# A minibinder on the HPt domain-containing protein of Roseibaca ekhonensis

The binder covers a largely helical surface of the HPt domain-containing protein from Roseibaca ekhonensis, where leucines, isoleucines and methionines lie beside a short glycine-alanine loop. Every structure and outcome here is a computer prediction, and nothing has been measured.

Target sequence: MVGPEHQMALLEQVRADLRRCSEVFDTSLERAPADRELPLLCSAAHEVKGLAATIGASGLVDIAKQVERACTDQDATALSLLLPDIAQRTGLTAQSIADMVQAT

Starting binder: SESEAEELRRLQDFLLRFIEARARGEDLPEEFDELLDEYEEEARENGEDIFEYIIRRLKALRRR

The two are predicted to dock like this:
């Protein structure tokens, strides 16, 4: 069993990585669909998928999978529908972890 | 109350242990099997995943 300092460091790492991915999604939302960087979006979605699975956020896992698929398929319509949702969910998840760390 | 403080500690401990096990690619310790079943069932009943459920419960308990 690892000590509390390791557990908090792990939580902070997950929070920071989720925040970074959220910023990728937010930036993409500010661009026209044709200007989106699909490999960057796919990479961010893939990372969110793994992070969400680690914390038990299966709803976020499901959305991340859909974004990955939309990037692979170059489906701009699907991305326009999904990006607001994954951006919001990723950001809220990072904030929930931040709040938990501060309360501890 | 003591019951609410105990529940808060239990939820926090469970989430931390869950995340730690997943990060290591290991199973959650067997002693948490019943809690995992309980939390997954309660989350499903509320249309939530287990993370959402635990966070919601933590927030509710801390408001007191």
């Amino acid at each position: 069993m690892v000590g509390p300092e390791h557990q908090m460091a792990l939580l902070e790492q997950v929070r920071a990585d989720l925040r970074r991915c959220s910023e990728v999604f937010d930036t993409s939302l500010e661009r026209a669909p044709a200007d989106r960087e699909l490999p960057l979006l796919c990479s961010a979605a893939h990372e969110v998928k793994g992070l969400a699975a680690t914390i038990g956020a299966s709803g976020l896992v499901d959305i991340a999978k859909q974004v990955e698929r939309a990037c692979t398929d170059q489906d701009a319509t699907a991305l326009s529908l999904l990006l607001p949702d994954i951006a919001q969910r990723t950001g809220l998840t990072a904030q929930s972890i931040a709040d938990m760390v501060q309360a501890t | 109350s003591e019951s609410e403080a105990e529940e808060l500690r239990r939820l926090q401990d469970f989430l931390l242990r869950f995340i730690e096990a997943r990060a290591r690619g290991e199973d959650l310790p067997e002693e948490f099997d019943e809690l995992l079943d309980e939390y997954e069932e309660e989350a499903r009943e509320n249309g939530e995943d287990i993370f959402e459920y635990i966070i919601r419960r933590l927030k509710a308990l801390r408001r007191r």

The binder's first helix lies across target Gln7, Leu10, Leu11 and Ile55. Its third helix and the preceding loop cover target Gly56 to Gly59 and the helix running from Thr93 to Ala103. All mutations are in the binder, each made on the running best.

## Trial 1

With p.Ile19Val, the modelled interaction gets stronger, and the variant becomes the running best. Binder Ile19, in the first helix, rests on target Leu10 and Ile55; valine keeps Ile55 and meets Leu11 instead of Leu10. Still branched and nonpolar but a carbon smaller, it probably settles more easily among these aliphatic side chains.

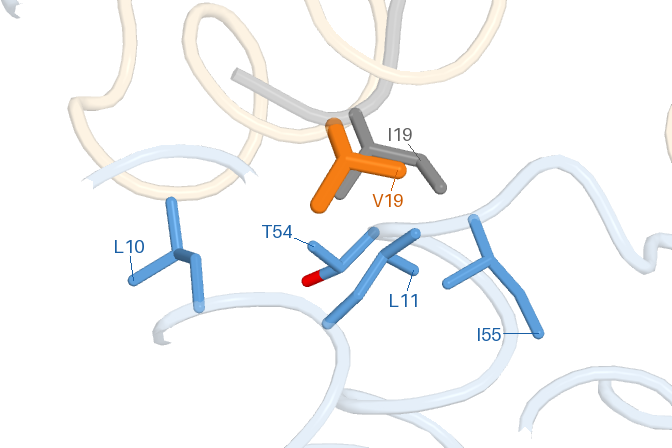
p.Ile19Val beside target Leu10, Leu11, Thr54 and Ile55, with the old side chain gray, the new one orange and target residues blue. In every panel, a dashed line is a polar contact in that particular model; the text follows the consensus of the predictions, so the two can differ.

## Trial 2

The combination p.Leu16Gln + p.Glu20Tyr + p.Arg22Leu + p.Ile55Leu ranks far worse and is dropped. The model cannot place this variant reliably. In the running best, binder Leu16 lies against target Gln7, Met8 and Leu11, Glu20 hydrogen-bonds to target Gln7 and the Val2 backbone, and Arg22 bonds to the target Ala53 backbone. Binder Ile55 touches target Ser96. Making a greasy contact polar while disturbing those bonds could explain the loss, but no mutation can be singled out.

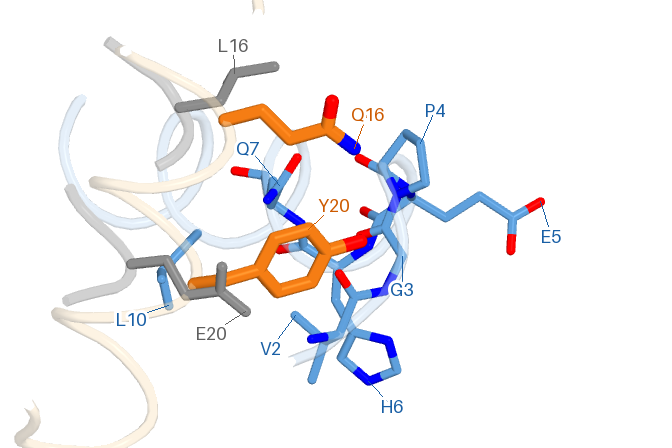
p.Leu16Gln and p.Glu20Tyr near target Val2, Gln7 and Leu10, with the variant overlaid on the earlier pose.

## Trial 3

On its own, p.Ile50Pro is expected to hurt badly, and Ile50 stays. This binder residue opens the third helix and touches target Gly56; with proline, no dependable pose emerges. That modest contact hardly explains so large an effect. Proline's ring may restrict the backbone between binder Asp49 and Phe51, which both engage the target closely.

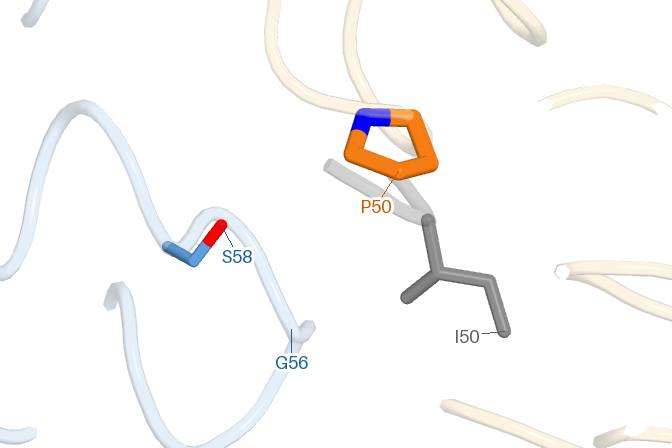
p.Ile50Pro next to target Gly56 and Ser58.

## Trial 4

The ranking is essentially unchanged by p.Gln12Glu, which is not kept. Binder Gln12, in the first helix, hydrogen-bonds to target Thr104, whereas glutamate leans on target Met100. Either the exchange is even or neither contact matters much.

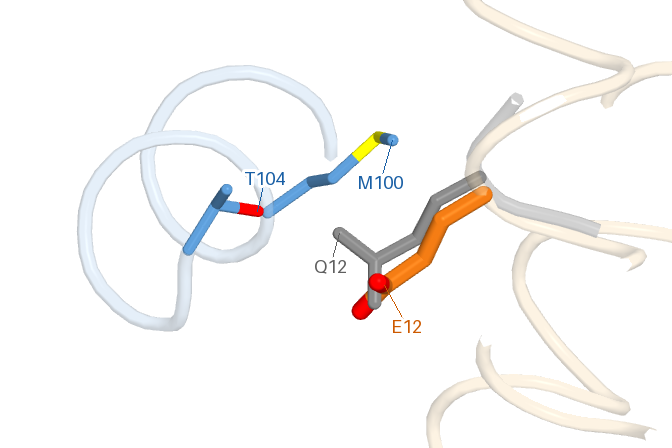
p.Gln12Glu with target Met100 and Thr104.

## Trial 5

Together, p.Leu15Phe + p.Arg17Glu rank better, and both are carried forward. Binder Leu15 reaches only target Met100, while the broader phenylalanine ring also covers target Leu11 and Ile55. Nearby in the first helix, Arg17 only grazes target Met1 and Gln7, but glutamate hydrogen-bonds to Gln7. Fuller nonpolar packing and the new bond could each contribute, apparently outweighing binder Glu20's lost packing against target Val2.

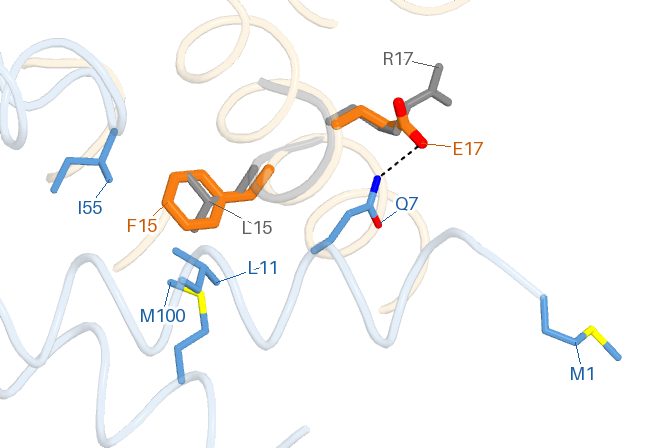
p.Leu15Phe and p.Arg17Glu among target Met1, Gln7, Leu11, Ile55 and Met100.

## Trial 6

The pair p.Phe15Trp + p.Ile50Lys makes the modelled interaction much weaker and is discarded. Tryptophan keeps phenylalanine's partners and even adds a hydrogen bond to the target Ile55 backbone, while lysine only brushes target Gly56. Elsewhere, binder Val19 loses a contact it has with target Leu10 in the running best, and binder Arg22 loses its bond to target Ala53. The bulkier ring may shift the first helix, though the lysine could also be responsible.

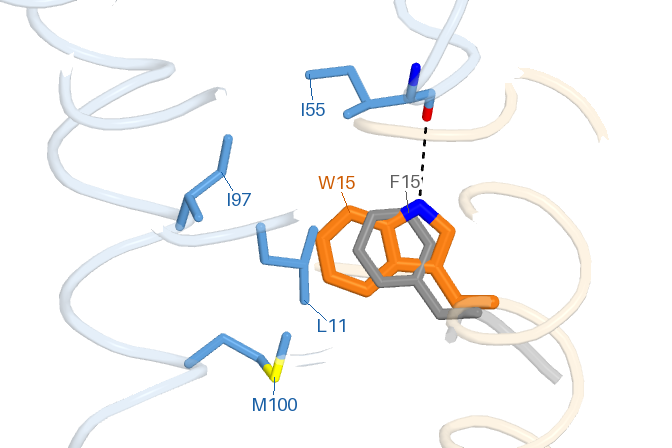
p.Phe15Trp against target Leu11, Ile55, Ile97 and Met100.

## Trial 7

With p.Glu17Asp + p.Arg22Val + p.Arg24Ser + p.Leu58Phe, the design ranks worse, so the running best stands. Aspartate preserves the bond to target Gln7, and serine gives up only a glancing contact with target His6. In the third helix, phenylalanine extends from target Met100 to Asp99 and Ala103. Valine still touches target Thr54, but its side chain cannot hydrogen-bond to the Ala53 backbone. That loss is a plausible cause, though not an isolated one.

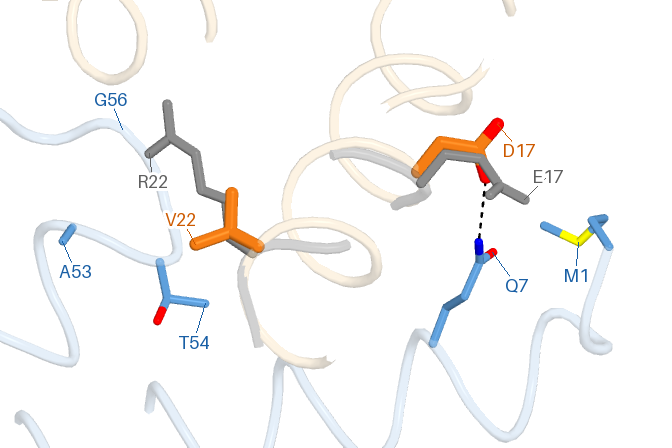
p.Arg22Val and p.Glu17Asp with target Gln7, Ala53 and Thr54.

## Trial 8

Combining p.Gln12Glu + p.Asp33Glu leaves the ranking about level, and neither is retained. Binder position 12 again gives up its hydrogen bond to target Thr104, suggesting that the bond is dispensable. Position 33, in the binder's second helix, makes no lasting target contact with either acid.

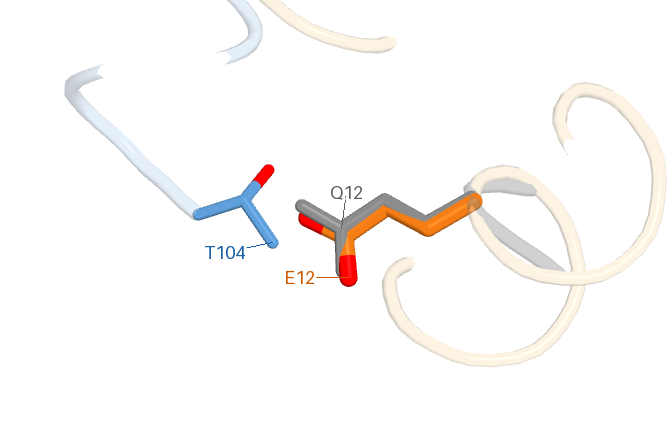
p.Gln12Glu near target Thr104.

## Trial 9

No appreciable change in predicted binding follows from p.Asp37Glu, and the running best remains. This is another second-helix position away from the interface, where the extra methylene preserves the charge and reaches no target residue.

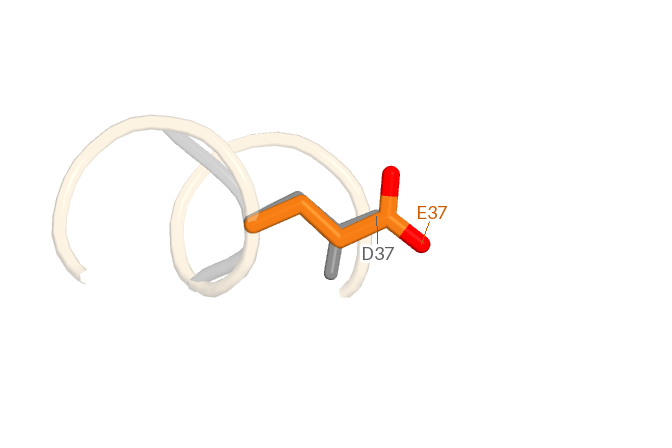
p.Asp37Glu, with no target residue close enough to draw.

## Trial 10

The variant p.Leu58Ile ranks about the same and is not adopted. Both isomers rest against target Met100 from the binder's third helix. The flexible methionine can probably accommodate either branching pattern.

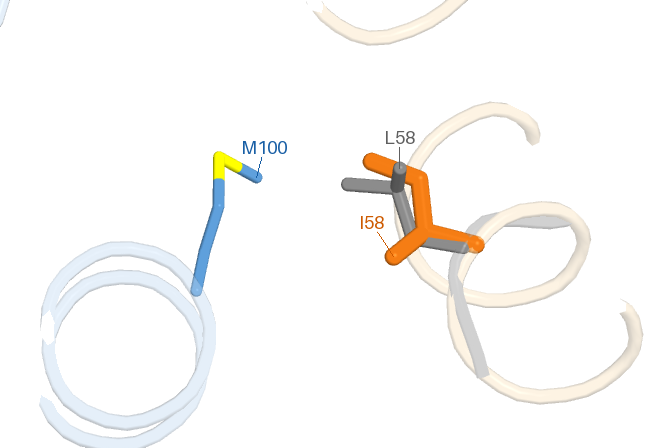
p.Leu58Ile beside target Met100.

## Trial 11

The set p.Arg9Gln + p.Arg22Gln + p.Ile50Leu + p.Ile55Met is expected to help, and all four enter the running best. Binder position 9 stays clear of the target. Gln22 reproduces arginine's bond to the target Ala53 backbone and its contact with Thr54, using a neutral amide. Leu50 sits more loosely by target Gly56, and binder Met55 meets target Ser96 and Met100, as isoleucine does in the preceding design. With no new partners, the contacts do not explain the gain.

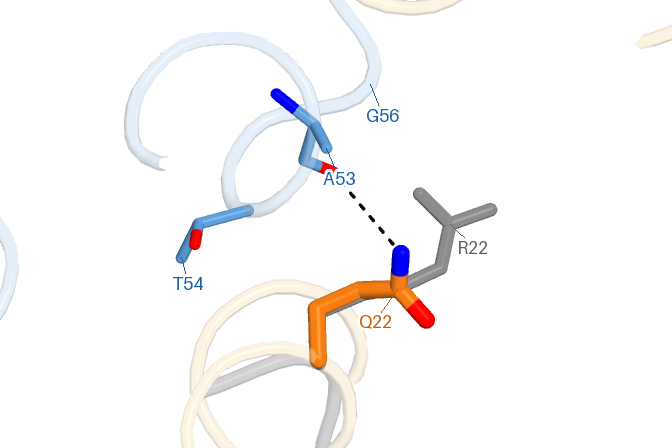
p.Arg22Gln alongside target Ala53, Thr54 and Gly56.

## Trial 12

The modelled interaction gets far weaker with p.Phe15Tyr + p.Phe18Tyr + p.Ala23Glu + p.Leu50Glu, and the variant is set aside. Binder Tyr15 gains a bond to the target Ile55 backbone but loses Leu11. Binder Tyr18 keeps target Gly56, yet both it and Val19 lose their packing on target Ile55. Glu23 puts a charge against target Leu10, and Glu50 merely skims target Gly56 and Ser58. Polar groups probably suit this greasy patch poorly. As with tryptophan at position 15, an extra backbone bond does not rescue the design.

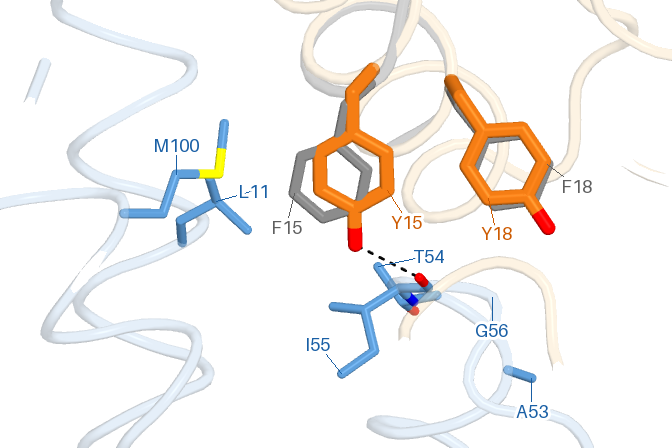
p.Phe15Tyr and p.Phe18Tyr around target Leu11, Ile55, Gly56 and Met100.

## Trial 13

Restoring two arginines, p.Glu17Arg + p.Gln22Arg, makes little difference to the ranking, so the running best holds. Binder position 17 loses its bond to target Gln7, and Glu20 stops packing against that residue. Arg22 makes the same contacts as glutamine. Unless the reversions offset each other, this suggests that Phe15 drives the gain in trial 5, and that the gain in trial 11 comes from outside position 22.

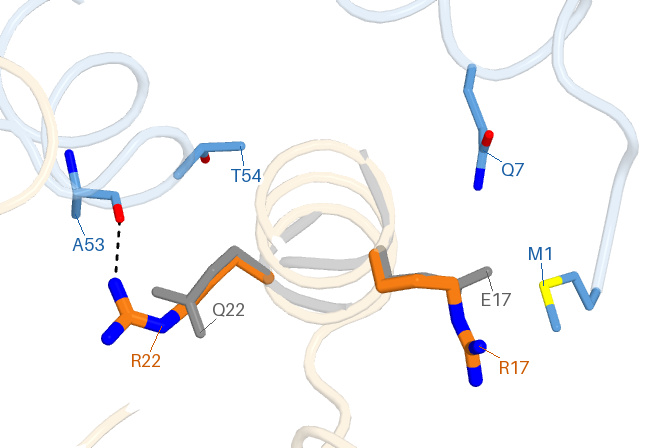
p.Gln22Arg and p.Glu17Arg with target Met1, Gln7, Ala53 and Thr54.

## Trial 14

The variant p.Val19Phe + p.Gln22Arg + p.Asp49Glu + p.Phe51Arg ranks far worse and is not kept. Its position on the target is uncertain. In the running best, binder Phe51 nestles among target Ile55, Ala57, Thr93, Ser96 and Ile97, a largely nonpolar hollow that probably suits arginine poorly. Binder Asp49 bonds to the target backbone at Ser58 and Gly59, an arrangement that a longer acid may upset. Phenylalanine could also crowd position 19, whereas Arg22 has already been tolerated.

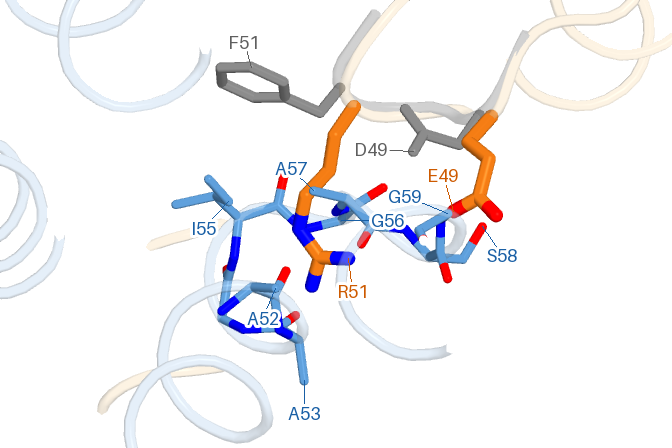
p.Phe51Arg and p.Asp49Glu along target Ile55 to Gly59, with the variant overlaid on the earlier pose.

## Trial 15

Predicted binding falls sharply with p.Gln12Glu + p.Leu16Phe + p.Glu20Arg + p.Phe51Met, leaving the running best in place. No trustworthy pose is found. Glu12 makes little difference in earlier trials, so suspicion falls on the others. Phenylalanine may overfill binder Leu16's place among target Gln7, Met8, Leu11 and Met100. Arginine reverses the charge of Glu20, which bonds to target Gln7, and methionine lacks Phe51's flat, rigid surface.

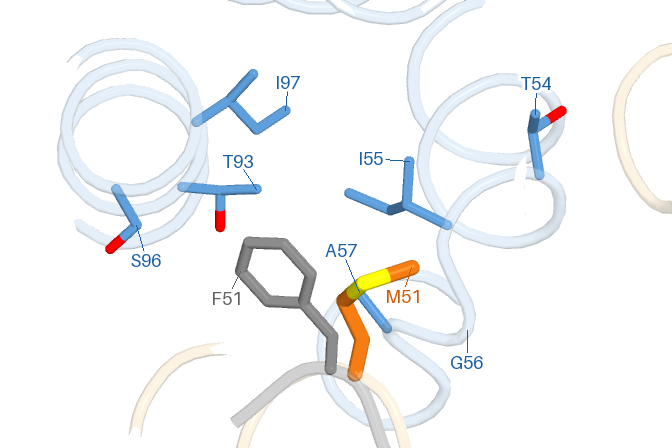
p.Phe51Met among target Ile55, Ala57, Thr93, Ser96 and Ile97, with the variant overlaid on the earlier pose.

## Trial 16

Introducing p.Glu20Ser + p.Asp49His is expected to hurt substantially, and both are rejected. The model no longer settles on a binding position. Serine is probably too short to replace binder Glu20's contacts with target Met1, Gln7 and Leu10. Histidine may not match the way Asp49's compact carboxylate meets the target backbone at Ser58 and Gly59. Either change could account for the result.

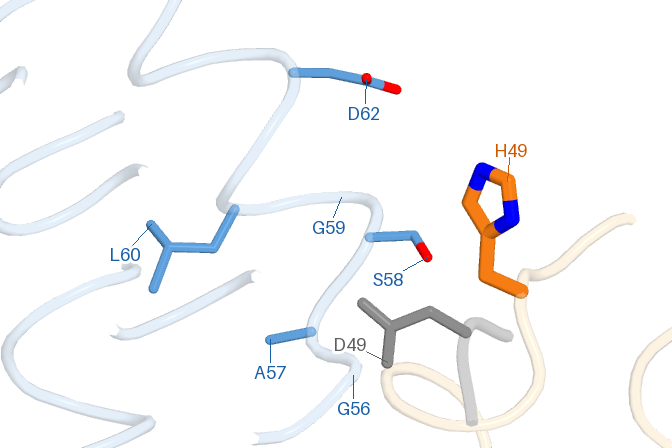
p.Asp49His beside target Gly56, Ala57, Ser58 and Gly59.

## Trial 17

With p.Val19Ile + p.Glu20Lys + p.Leu50Ala + p.Arg62Gln, the design ranks far worse, and the running best is unchanged. The pose is again unreliable. Isoleucine undoes the first trial's gain, and lysine reverses the charge facing target Gln7. Alanine trims a side chain only loosely touching target Gly56, while glutamine shortens the binder residue that reaches target Ala103 and bonds to Thr104. Their separate effects are unknown.

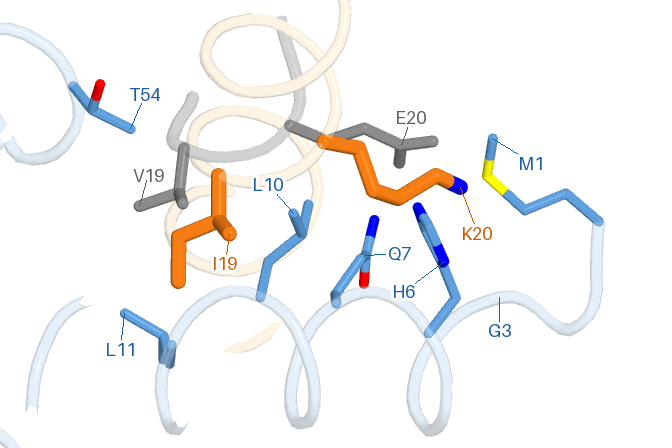
p.Val19Ile and p.Glu20Lys near target Gln7, Leu10 and Leu11, with the variant overlaid on the earlier pose.

## The final design

The overall best comes from trial 11 and carries p.Arg9Gln + p.Leu15Phe + p.Arg17Glu + p.Ile19Val + p.Arg22Gln + p.Ile50Leu + p.Ile55Met. It ranks far better than the start, and its interface is predicted with confidence.

Final binder: SESEAEELQRLQDFFLEFVEAQARGEDLPEEFDELLDEYEEEARENGEDLFEYIMRRLKALRRR

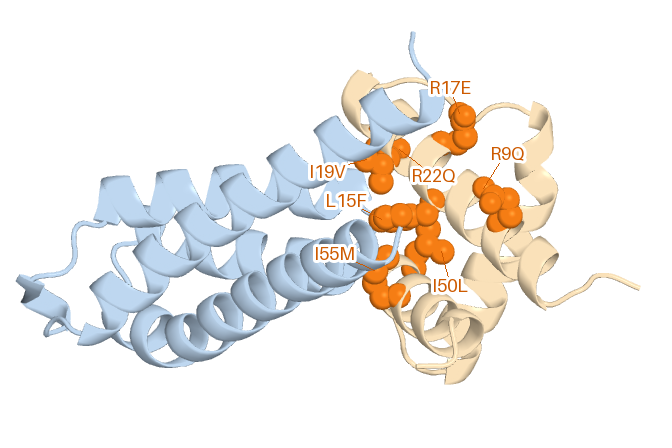
The final complex, with the target pale blue, the binder pale orange and side chains that differ from the start as orange spheres.

## What this target wants

The predictions favor a closely fitted nonpolar center. Binder Phe15, Leu16, Phe18, Val19 and Ala23 together cover target Leu10, Leu11, Ile55 and Met100, with valine preferred over isoleucine at 19. Binder Phe51 fills the hollow by target Ile55 and Ile97, and Met55 and leucine or isoleucine at 58 continue the packing onto target Met100.

Around that center, they favor keeping binder Glu20 for target Gln7, Asp49 for the target Ser58 and Gly59 backbone, and a hydrogen-bond donor at 22, glutamine or arginine, for target Ala53. Every variant replacing Leu16, Glu20, Asp49 or Phe51 loses its reliable pose, although none of these is changed alone. Binder positions 12, 17, 33 and 37 appear more forgiving.

Proline at binder position 50 is clearly disfavored. On the weaker evidence of combined mutations, the predictions also argue against tryptophan or tyrosine at 15, and against polar or charged groups in the nonpolar center.